The target was the histone H1-like protein Hc1 from Bacteroidales.

Target sequence: MDRRFIAKKEFNLNRFIIYKKKNMNELIAKIKELNEAFMSDAALQIEKGNKAAGTRARKASLELEKLMKEFRKASLEASK

Starting antibody Fv, with heavy (HC) and light (LC) chains each numbered sequentially: VH: EVQLQESGPSLVKPSQTLSLTCSVTGDSKKIRKWSWIRKFPGNKLEYMGYIFQNGHAYYHPSLKSRISITRDTSKNQYYLQLNSVTTEDTATYYCASGVLEVWGAGTTVTVSS VL: DIVLTQSPATLSVTPGDSVSLSCRASQSVFIFLHWYQQKSHESPRLLIKYAYNLESGIPSRFSGSGSGTDFTLSINSVETEDFGMYFCQQDLGLPYTFGGGTKLEIK

Structure prediction before any mutation:
Amino acid sequence: MDRRFIAKKEFNLNRFIIYKKKNMNELIAKIKELNEAFMSDAALQIEKGNKAAGTRARKASLELEKLMKEFRKASLEASK
Amino acid sequence: EVQLQESGPSLVKPSQTLSLTCSVTGDSKKIRKWSWIRKFPGNKLEYMGYIFQNGHAYYHPSLKSRISITRDTSKNQYYLQLNSVTTEDTATYYCASGVLEVWGAGTTVTVSS
Amino acid sequence: DIVLTQSPATLSVTPGDSVSLSCRASQSVFIFLHWYQQKSHESPRLLIKYAYNLESGIPSRFSGSGSGTDFTLSINSVETEDFGMYFCQQDLGLPYTFGGGTKLEIK
Repeated sequence: MDRRFIAKKEFNLNRFIIYKKKNMNELIAKIKELNEAFMSDAALQIEKGNKAAGTRARKASLELEKLMKEFRKASLEASK
Repeated sequence: EVQLQESGPSLVKPSQTLSLTCSVTGDSKKIRKWSWIRKFPGNKLEYMGYIFQNGHAYYHPSLKSRISITRDTSKNQYYLQLNSVTTEDTATYYCASGVLEVWGAGTTVTVSS
Repeated sequence: DIVLTQSPATLSVTPGDSVSLSCRASQSVFIFLHWYQQKSHESPRLLIKYAYNLESGIPSRFSGSGSGTDFTLSINSVETEDFGMYFCQQDLGLPYTFGGGTKLEIK
């Protein structure tokens, strides 16, 4: 097998692996920031009965649900 | 665009309370966390704590007994109070937003007799 | 506390040189490591967030790499406006911490 063909193949595979890692990393960063906001608003509802905080917490939880689905897809794909 | 500006005294006597204000202008609607950081002589940076827009605060453990971070959302202002200061609290104080992507200009506070 | 150790403490270079600044964490911070520049008489400016993401408005000669415990800020072809202090900062673990800084100075 031609060494140049093998080297190009390895280069493209490495770029794809790096792209997958960066996608999962960006997802984890988004999840971390959103989870901080969710936990804070949930606590405010529990501690103070704050209805607006409860609304924000529920909205954040829906966004987290979407991000968790995306994480599961990315995690499964990385395992292949 | 968001801009932050610190204000307060430049000189505080030992044992007094240091009070600083962070005034925020521009569109800060999406920013959920506001931080206070200080820089000591010798270029050492210390993360002092934060407050969420909802009022929940975190304080560095070494400061927890004498620090307070509060906010007034109607004025878009965030406040730092540090009790019982000593000369070791001499520093430049900054407020910053989010993951510290926007910083105020800084205000230098000297604690001296 | 997660200790961030920056090296070297001082880096003396000529404009046009390419340099690498190191930040080592005492335990893993994953990608939650950020780089700041502070010039004399200015506030810190965010350069890189989440280990390698270049902040909007920062020249492309700056880049970041690493994850876990070993992180690098690289400046390709240093310009005269780049001289100043560089700090790394982690926000994975409380209390959030900064490195001791690297001073980039003209040789």

All structures and binding effects described here were predicted by computation, and none was measured experimentally.

## Trial 1: LC 31 and 50

Together, LC Ile31→Phe and LC Tyr50→Asn strengthened predicted binding over the starting design, and the variant became the current lead. LC Phe31 kept the isoleucine's contact with target Asn25 and also reached target Ile28. LC Tyr50 had rested against target Ala29 and hydrogen-bonded to target Glu33, whereas the asparagine only grazed Ala29. Added nonpolar contact may have outweighed the lost bond, but neither substitution was tested alone.

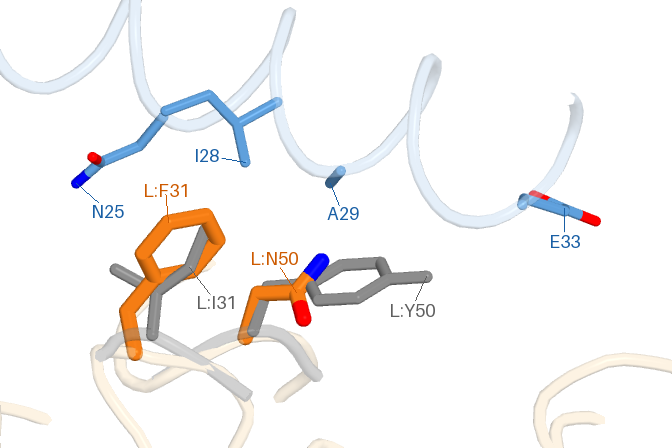
LC Ile31→Phe and LC Tyr50→Asn near target Asn25, Ile28, Ala29 and Glu33, with old side chains gray, new ones orange and target residues blue. The close-ups each come from a single predicted structure, whose polar contacts are dashed; the text follows the consensus of the predictions, so the two can differ.

## Trial 2: LC 32

LC Phe32→Tyr was predicted to be strongly deleterious and was discarded. The phenylalanine had lain against target Ile28, Ala29 and Lys32, and a hydroxyl may be hard to accommodate on this largely nonpolar patch. The variant could not be placed reliably on the target, leaving that explanation tentative.

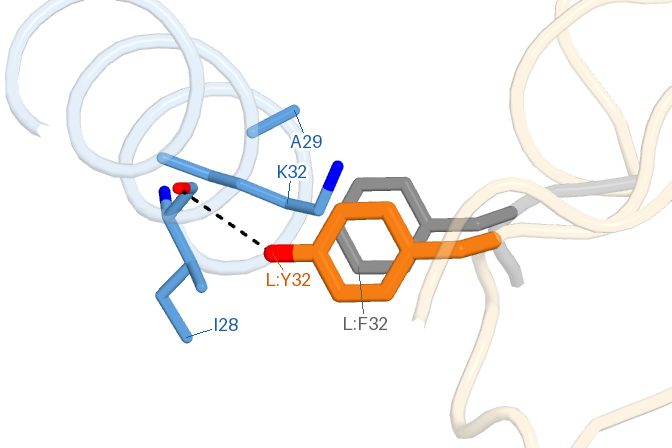
LC Phe32→Tyr with target Ile28, Ala29 and Lys32.

## Trial 3: LC 52

Predicted affinity was higher with LC Tyr52→Leu, which was retained. The tyrosine had contacted target Lys22 and hydrogen-bonded to target Asn25. Leucine instead lay against target Lys21 and Lys22, whose long aliphatic segments can suit a nonpolar partner. LC Asn50 gained a backbone-mediated hydrogen bond with target Asn25, and LC Asn53 bonded to the backbone of target Lys22, although LC Phe32 lost contact with target Ile28. The smaller side chain possibly let its loop settle closer to the helix.

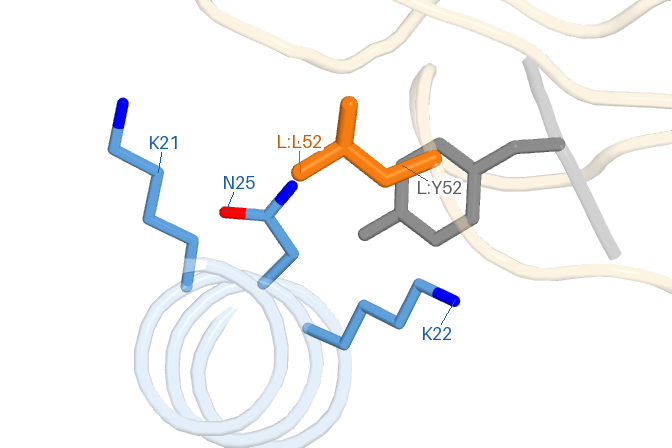
LC Tyr52→Leu with target Lys21, Lys22 and Asn25.

## Trial 4: LC 31

With LC Phe31→Asn, the design was predicted to bind far worse, so phenylalanine stayed. Its ring had covered target Asn25 and Ile28, and a small polar amide was probably a poor partner for the isoleucine. No dependable model of the complex emerged to confirm this.

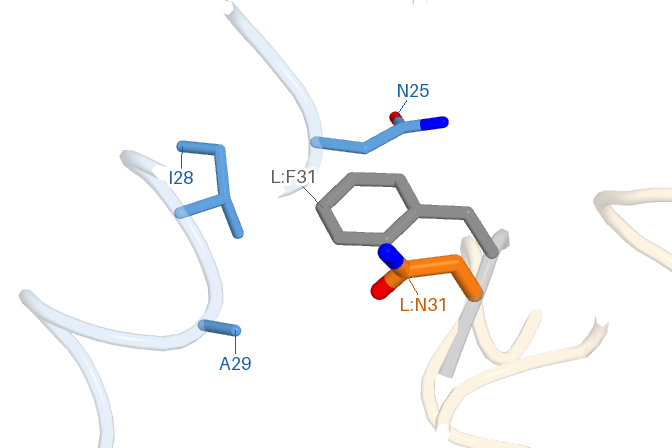
LC Phe31→Asn with target Asn25, Ile28 and Ala29.

## Trial 5: HC 54

HC Asn54→Ser was predicted to be beneficial and entered the current lead. Serine preserved the hydrogen bond to target Ser40 and the contact with target Leu44, but gave up the bond to target Asp41. New contacts formed between HC Arg32 and target Leu34, HC Phe52 and target Ala37, and HC Gln53 and target Arg56, while HC His56 left target Leu44. A shorter side chain apparently allowed better packing around it.

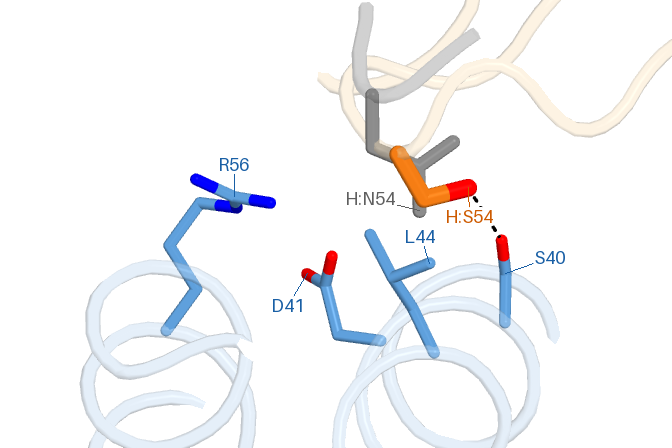
HC Asn54→Ser with target Ser40, Asp41, Leu44 and Arg56.

## Trial 6: HC 56

HC His56→Met weakened predicted binding and was not kept. Both side chains touched target Ser40, but only histidine hydrogen-bonded to it. The loss may reflect the replacement of a flat, polar ring with a flexible, nonpolar chain.

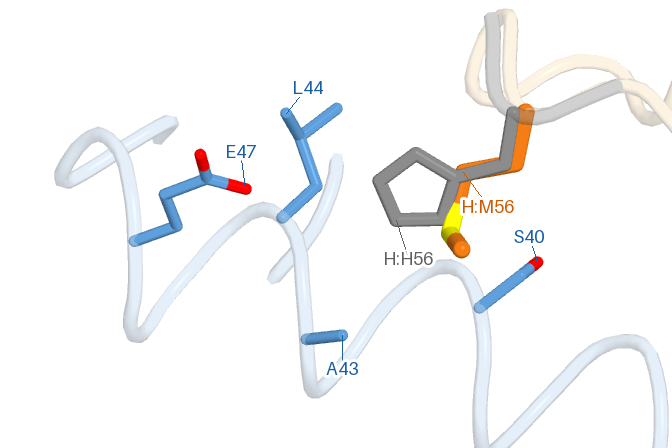
HC His56→Met with target Ser40, Ala43, Leu44 and Glu47.

## Trial 7: HC 54

Predicted affinity was much lower after HC Ser54→Tyr, and the current lead stood. Tyrosine leaned on target Arg56, abandoning serine's hydrogen bond to target Ser40 and its contact with target Leu44. HC His56 also lost its bond to that serine, and HC Arg32 and HC Gln53 parted from target Leu34 and Arg56, respectively. The ring was probably too large for the site.

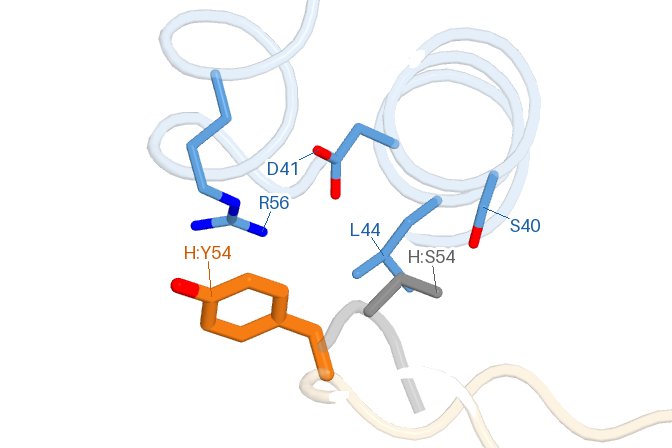
HC Ser54→Tyr with target Ser40, Asp41, Leu44 and Arg56.

## Trial 8: LC 52 and 91

The combination of LC Leu52→Asp and LC Asp91→Gln gave far weaker predicted binding, and both were dropped. LC Asp52 touched target Lys22 and made a backbone-mediated hydrogen bond with it, but lacked leucine's contact with target Lys21 and formed no salt bridge to either lysine. The hydrogen bonds of LC Asn50 and LC Asn53 to the target disappeared. LC Gln91 preserved the backbone-mediated bond with target Lys32. The contacts thus pointed toward LC position 52, although the effects were not separated.

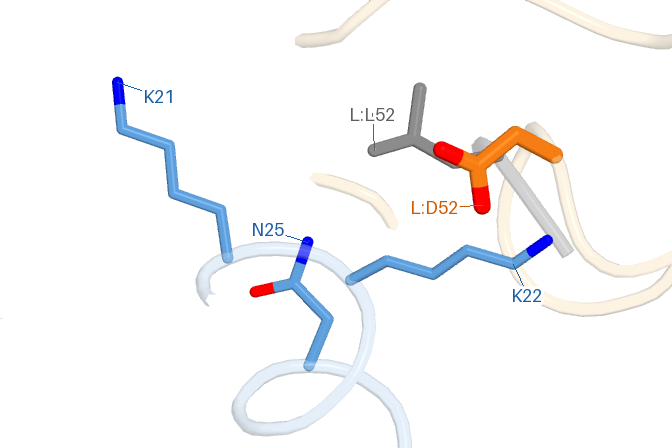
LC Leu52→Asp with target Lys21, Lys22 and Asn25.

## Trial 9: HC 54

HC Ser54→Leu was predicted to be highly deleterious and was set aside. The antibody shifted on the target, placing leucine against target Lys59 and Ala60, away from Ser40 and Leu44. HC Lys33 switched its salt bridge from target Glu36 to Glu33, and HC Arg32 lost target Leu34 and Ala37. As with tyrosine, bulk seemed incompatible with the fit that serine allowed.

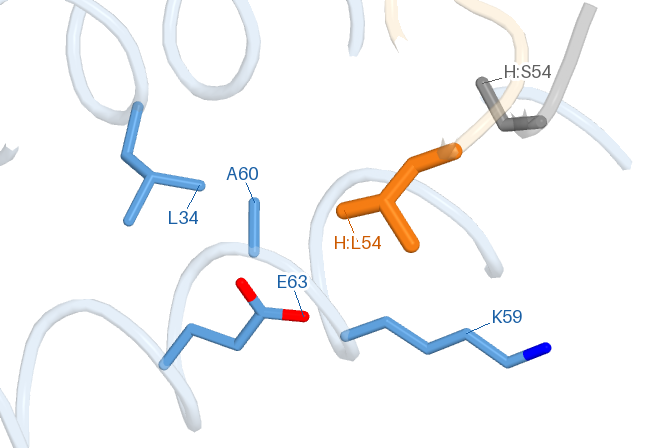
HC Ser54→Leu with target Leu34, Lys59, Ala60 and Glu63, the previous binder being overlaid on the new pose.

## Trial 10: HC 33, LC 31 and 92

A variant carrying HC Lys33→Arg, LC Phe31→Pro and LC Leu92→Phe was predicted to bind better and became the current lead. HC Lys33 had paired only with target Glu36, whereas arginine, with its broad guanidinium group, formed salt bridges to target Glu33 and Glu36. LC Pro31 maintained contact with target Asn25 and Ile28, and LC Phe32 regained the latter. LC Phe92 brushed target Lys32, where leucine had made no lasting contact. The new salt bridge plausibly helped, but no single substitution could be credited.

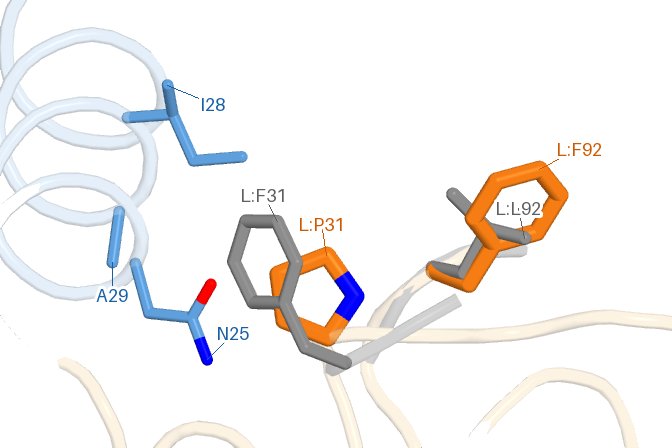
LC Phe31→Pro and LC Leu92→Phe with target Asn25, Ile28 and Ala29.

## Trial 11: LC 50

LC Asn50→Asp lowered predicted affinity sharply, so asparagine remained. Aspartate kept the backbone-mediated hydrogen bond with target Asn25 and added packing there, yet HC Arg33 lost its contact and salt bridge with target Glu33. Because asparagine and aspartate are similar in shape, the likely cause was negative charge near an acidic stretch containing target Glu26 and Glu33.

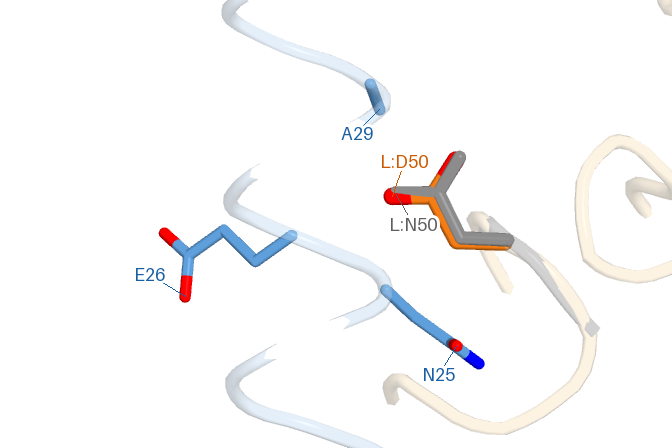
LC Asn50→Asp with target Asn25, Glu26 and Ala29.

## Trial 12: HC 54 and LC 30

Predicted binding was weaker with HC Ser54→Asn plus LC Phe30→Thr, and neither was adopted. HC Asn54 kept the bond to target Ser40, added one to target Asp41 and touched target Leu44. However, HC Arg32 lost target Leu34, and HC Arg33 lost target Glu33. LC Thr30 lacked the phenylalanine's faint contact with target Asn25. The result agreed with the preference for serine in trial 5, though the LC substitution may also have contributed.

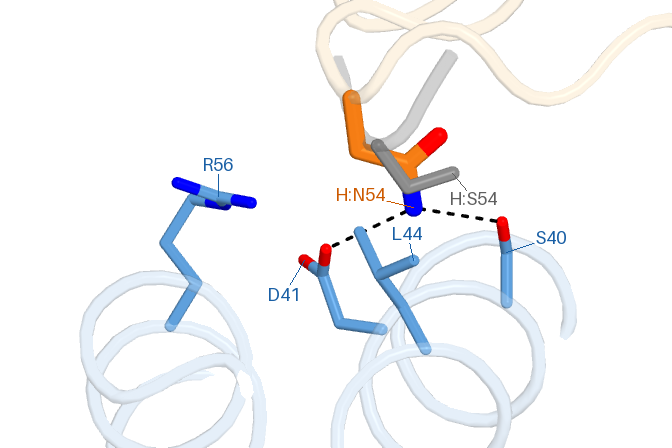
HC Ser54→Asn with target Ser40, Asp41, Leu44 and Arg56.

## Trial 13: HC 56

The HC His56→Leu variant was predicted to bind much worse and was rejected. Leucine touched target Ser40 as histidine had, but HC Arg33 again lost its salt bridge to target Glu33. Histidine made no hydrogen bond to the target in the current lead, so the local contacts did not explain so large an effect.

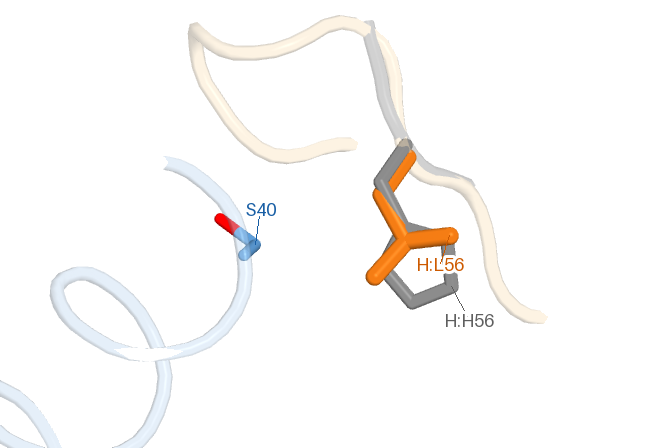
HC His56→Leu with target Ser40.

## Trial 14: HC 33 and LC 96

HC Arg33→Lys together with LC Tyr96→Ser was predicted to be deleterious, leaving the current lead unchanged. Lysine held the salt bridge to target Glu36 but not to Glu33, and serine lost the tyrosine's marginal contacts with target Lys32 and Glu36. This was consistent with an advantage for arginine, without isolating it.

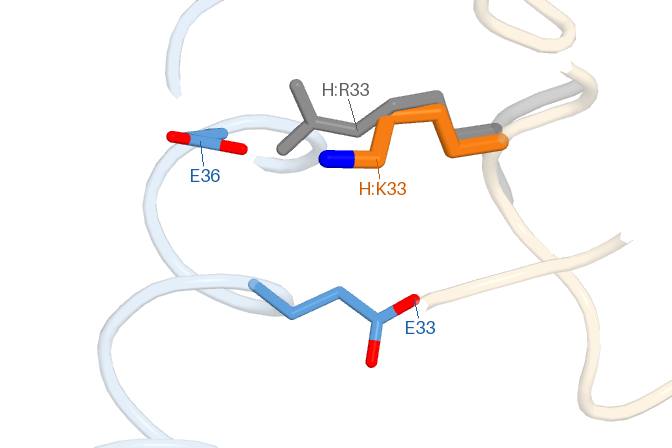
HC Arg33→Lys with target Glu33 and Glu36.

## Trial 15: LC 52

LC Leu52→Ala made predicted binding far weaker and was not carried forward. Leucine had spanned target Lys21 and Lys22, while the alanine variant yielded no trustworthy binding geometry. A methyl group was presumably too short to supply that packing.

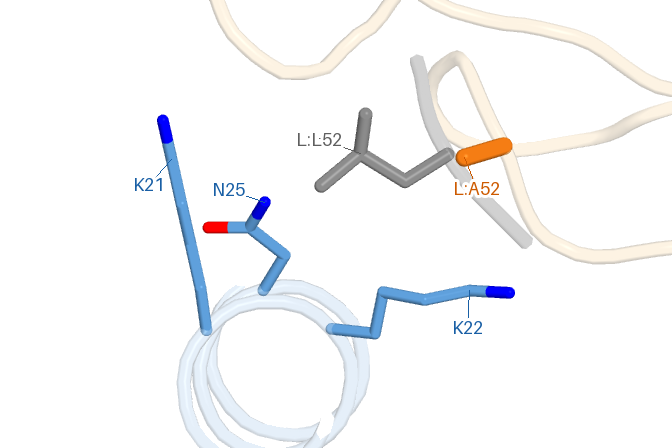
LC Leu52→Ala with target Lys21, Lys22 and Asn25.

## Final design and target preferences

The best design came from trial 10 and was predicted to bind far better than the start, with a confidently modelled interface. It carried HC Lys33→Arg and Asn54→Ser, and LC Ile31→Pro, Tyr50→Asn, Tyr52→Leu and Leu92→Phe.

Final sequence: VH: EVQLQESGPSLVKPSQTLSLTCSVTGDSKKIRRWSWIRKFPGNKLEYMGYIFQSGHAYYHPSLKSRISITRDTSKNQYYLQLNSVTTEDTATYYCASGVLEVWGAGTTVTVSS VL: DIVLTQSPATLSVTPGDSVSLSCRASQSVFPFLHWYQQKSHESPRLLIKNALNLESGIPSRFSGSGSGTDFTLSINSVETEDFGMYFCQQDFGLPYTFGGGTKLEIK

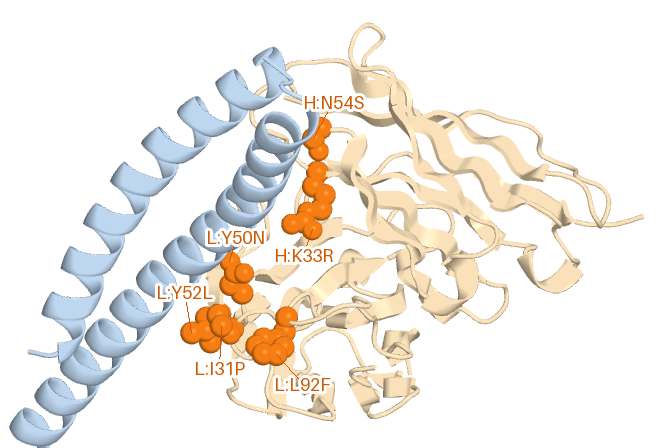
The final complex, with the target pale blue, the binder pale orange and side chains that differ from the start shown as orange spheres.

On the LC, the predictions favored well-fitted nonpolar side chains along the target helix: Leu52 against target Lys21 and Lys22, proline or phenylalanine at position 31 against target Asn25 and Ile28, and Phe32 against target Ile28, Ala29 and Lys32. Hydrogen bonds involving backbone atoms, made by LC Asn50, Asn53 and Asp91, accompanied this packing.

On the HC, the favored design met target acids with positive charge, pairing Arg33 with target Glu33 and Glu36, and Arg32 with target Glu63. Beside target Ser40, the predictions preferred a small hydrogen-bonding serine at HC 54 and histidine at HC 56. HC Phe52 covered target Glu36, Ala37 and Ser40, and HC Gln53 met target Arg56, although these residues, like HC Arg32, were never varied.

The predictions argued against bulk at HC 54, methionine or leucine at HC 56, a polar amide at LC 31, an added hydroxyl at LC 32, negative charge at LC 50, and alanine or probably aspartate at LC 52.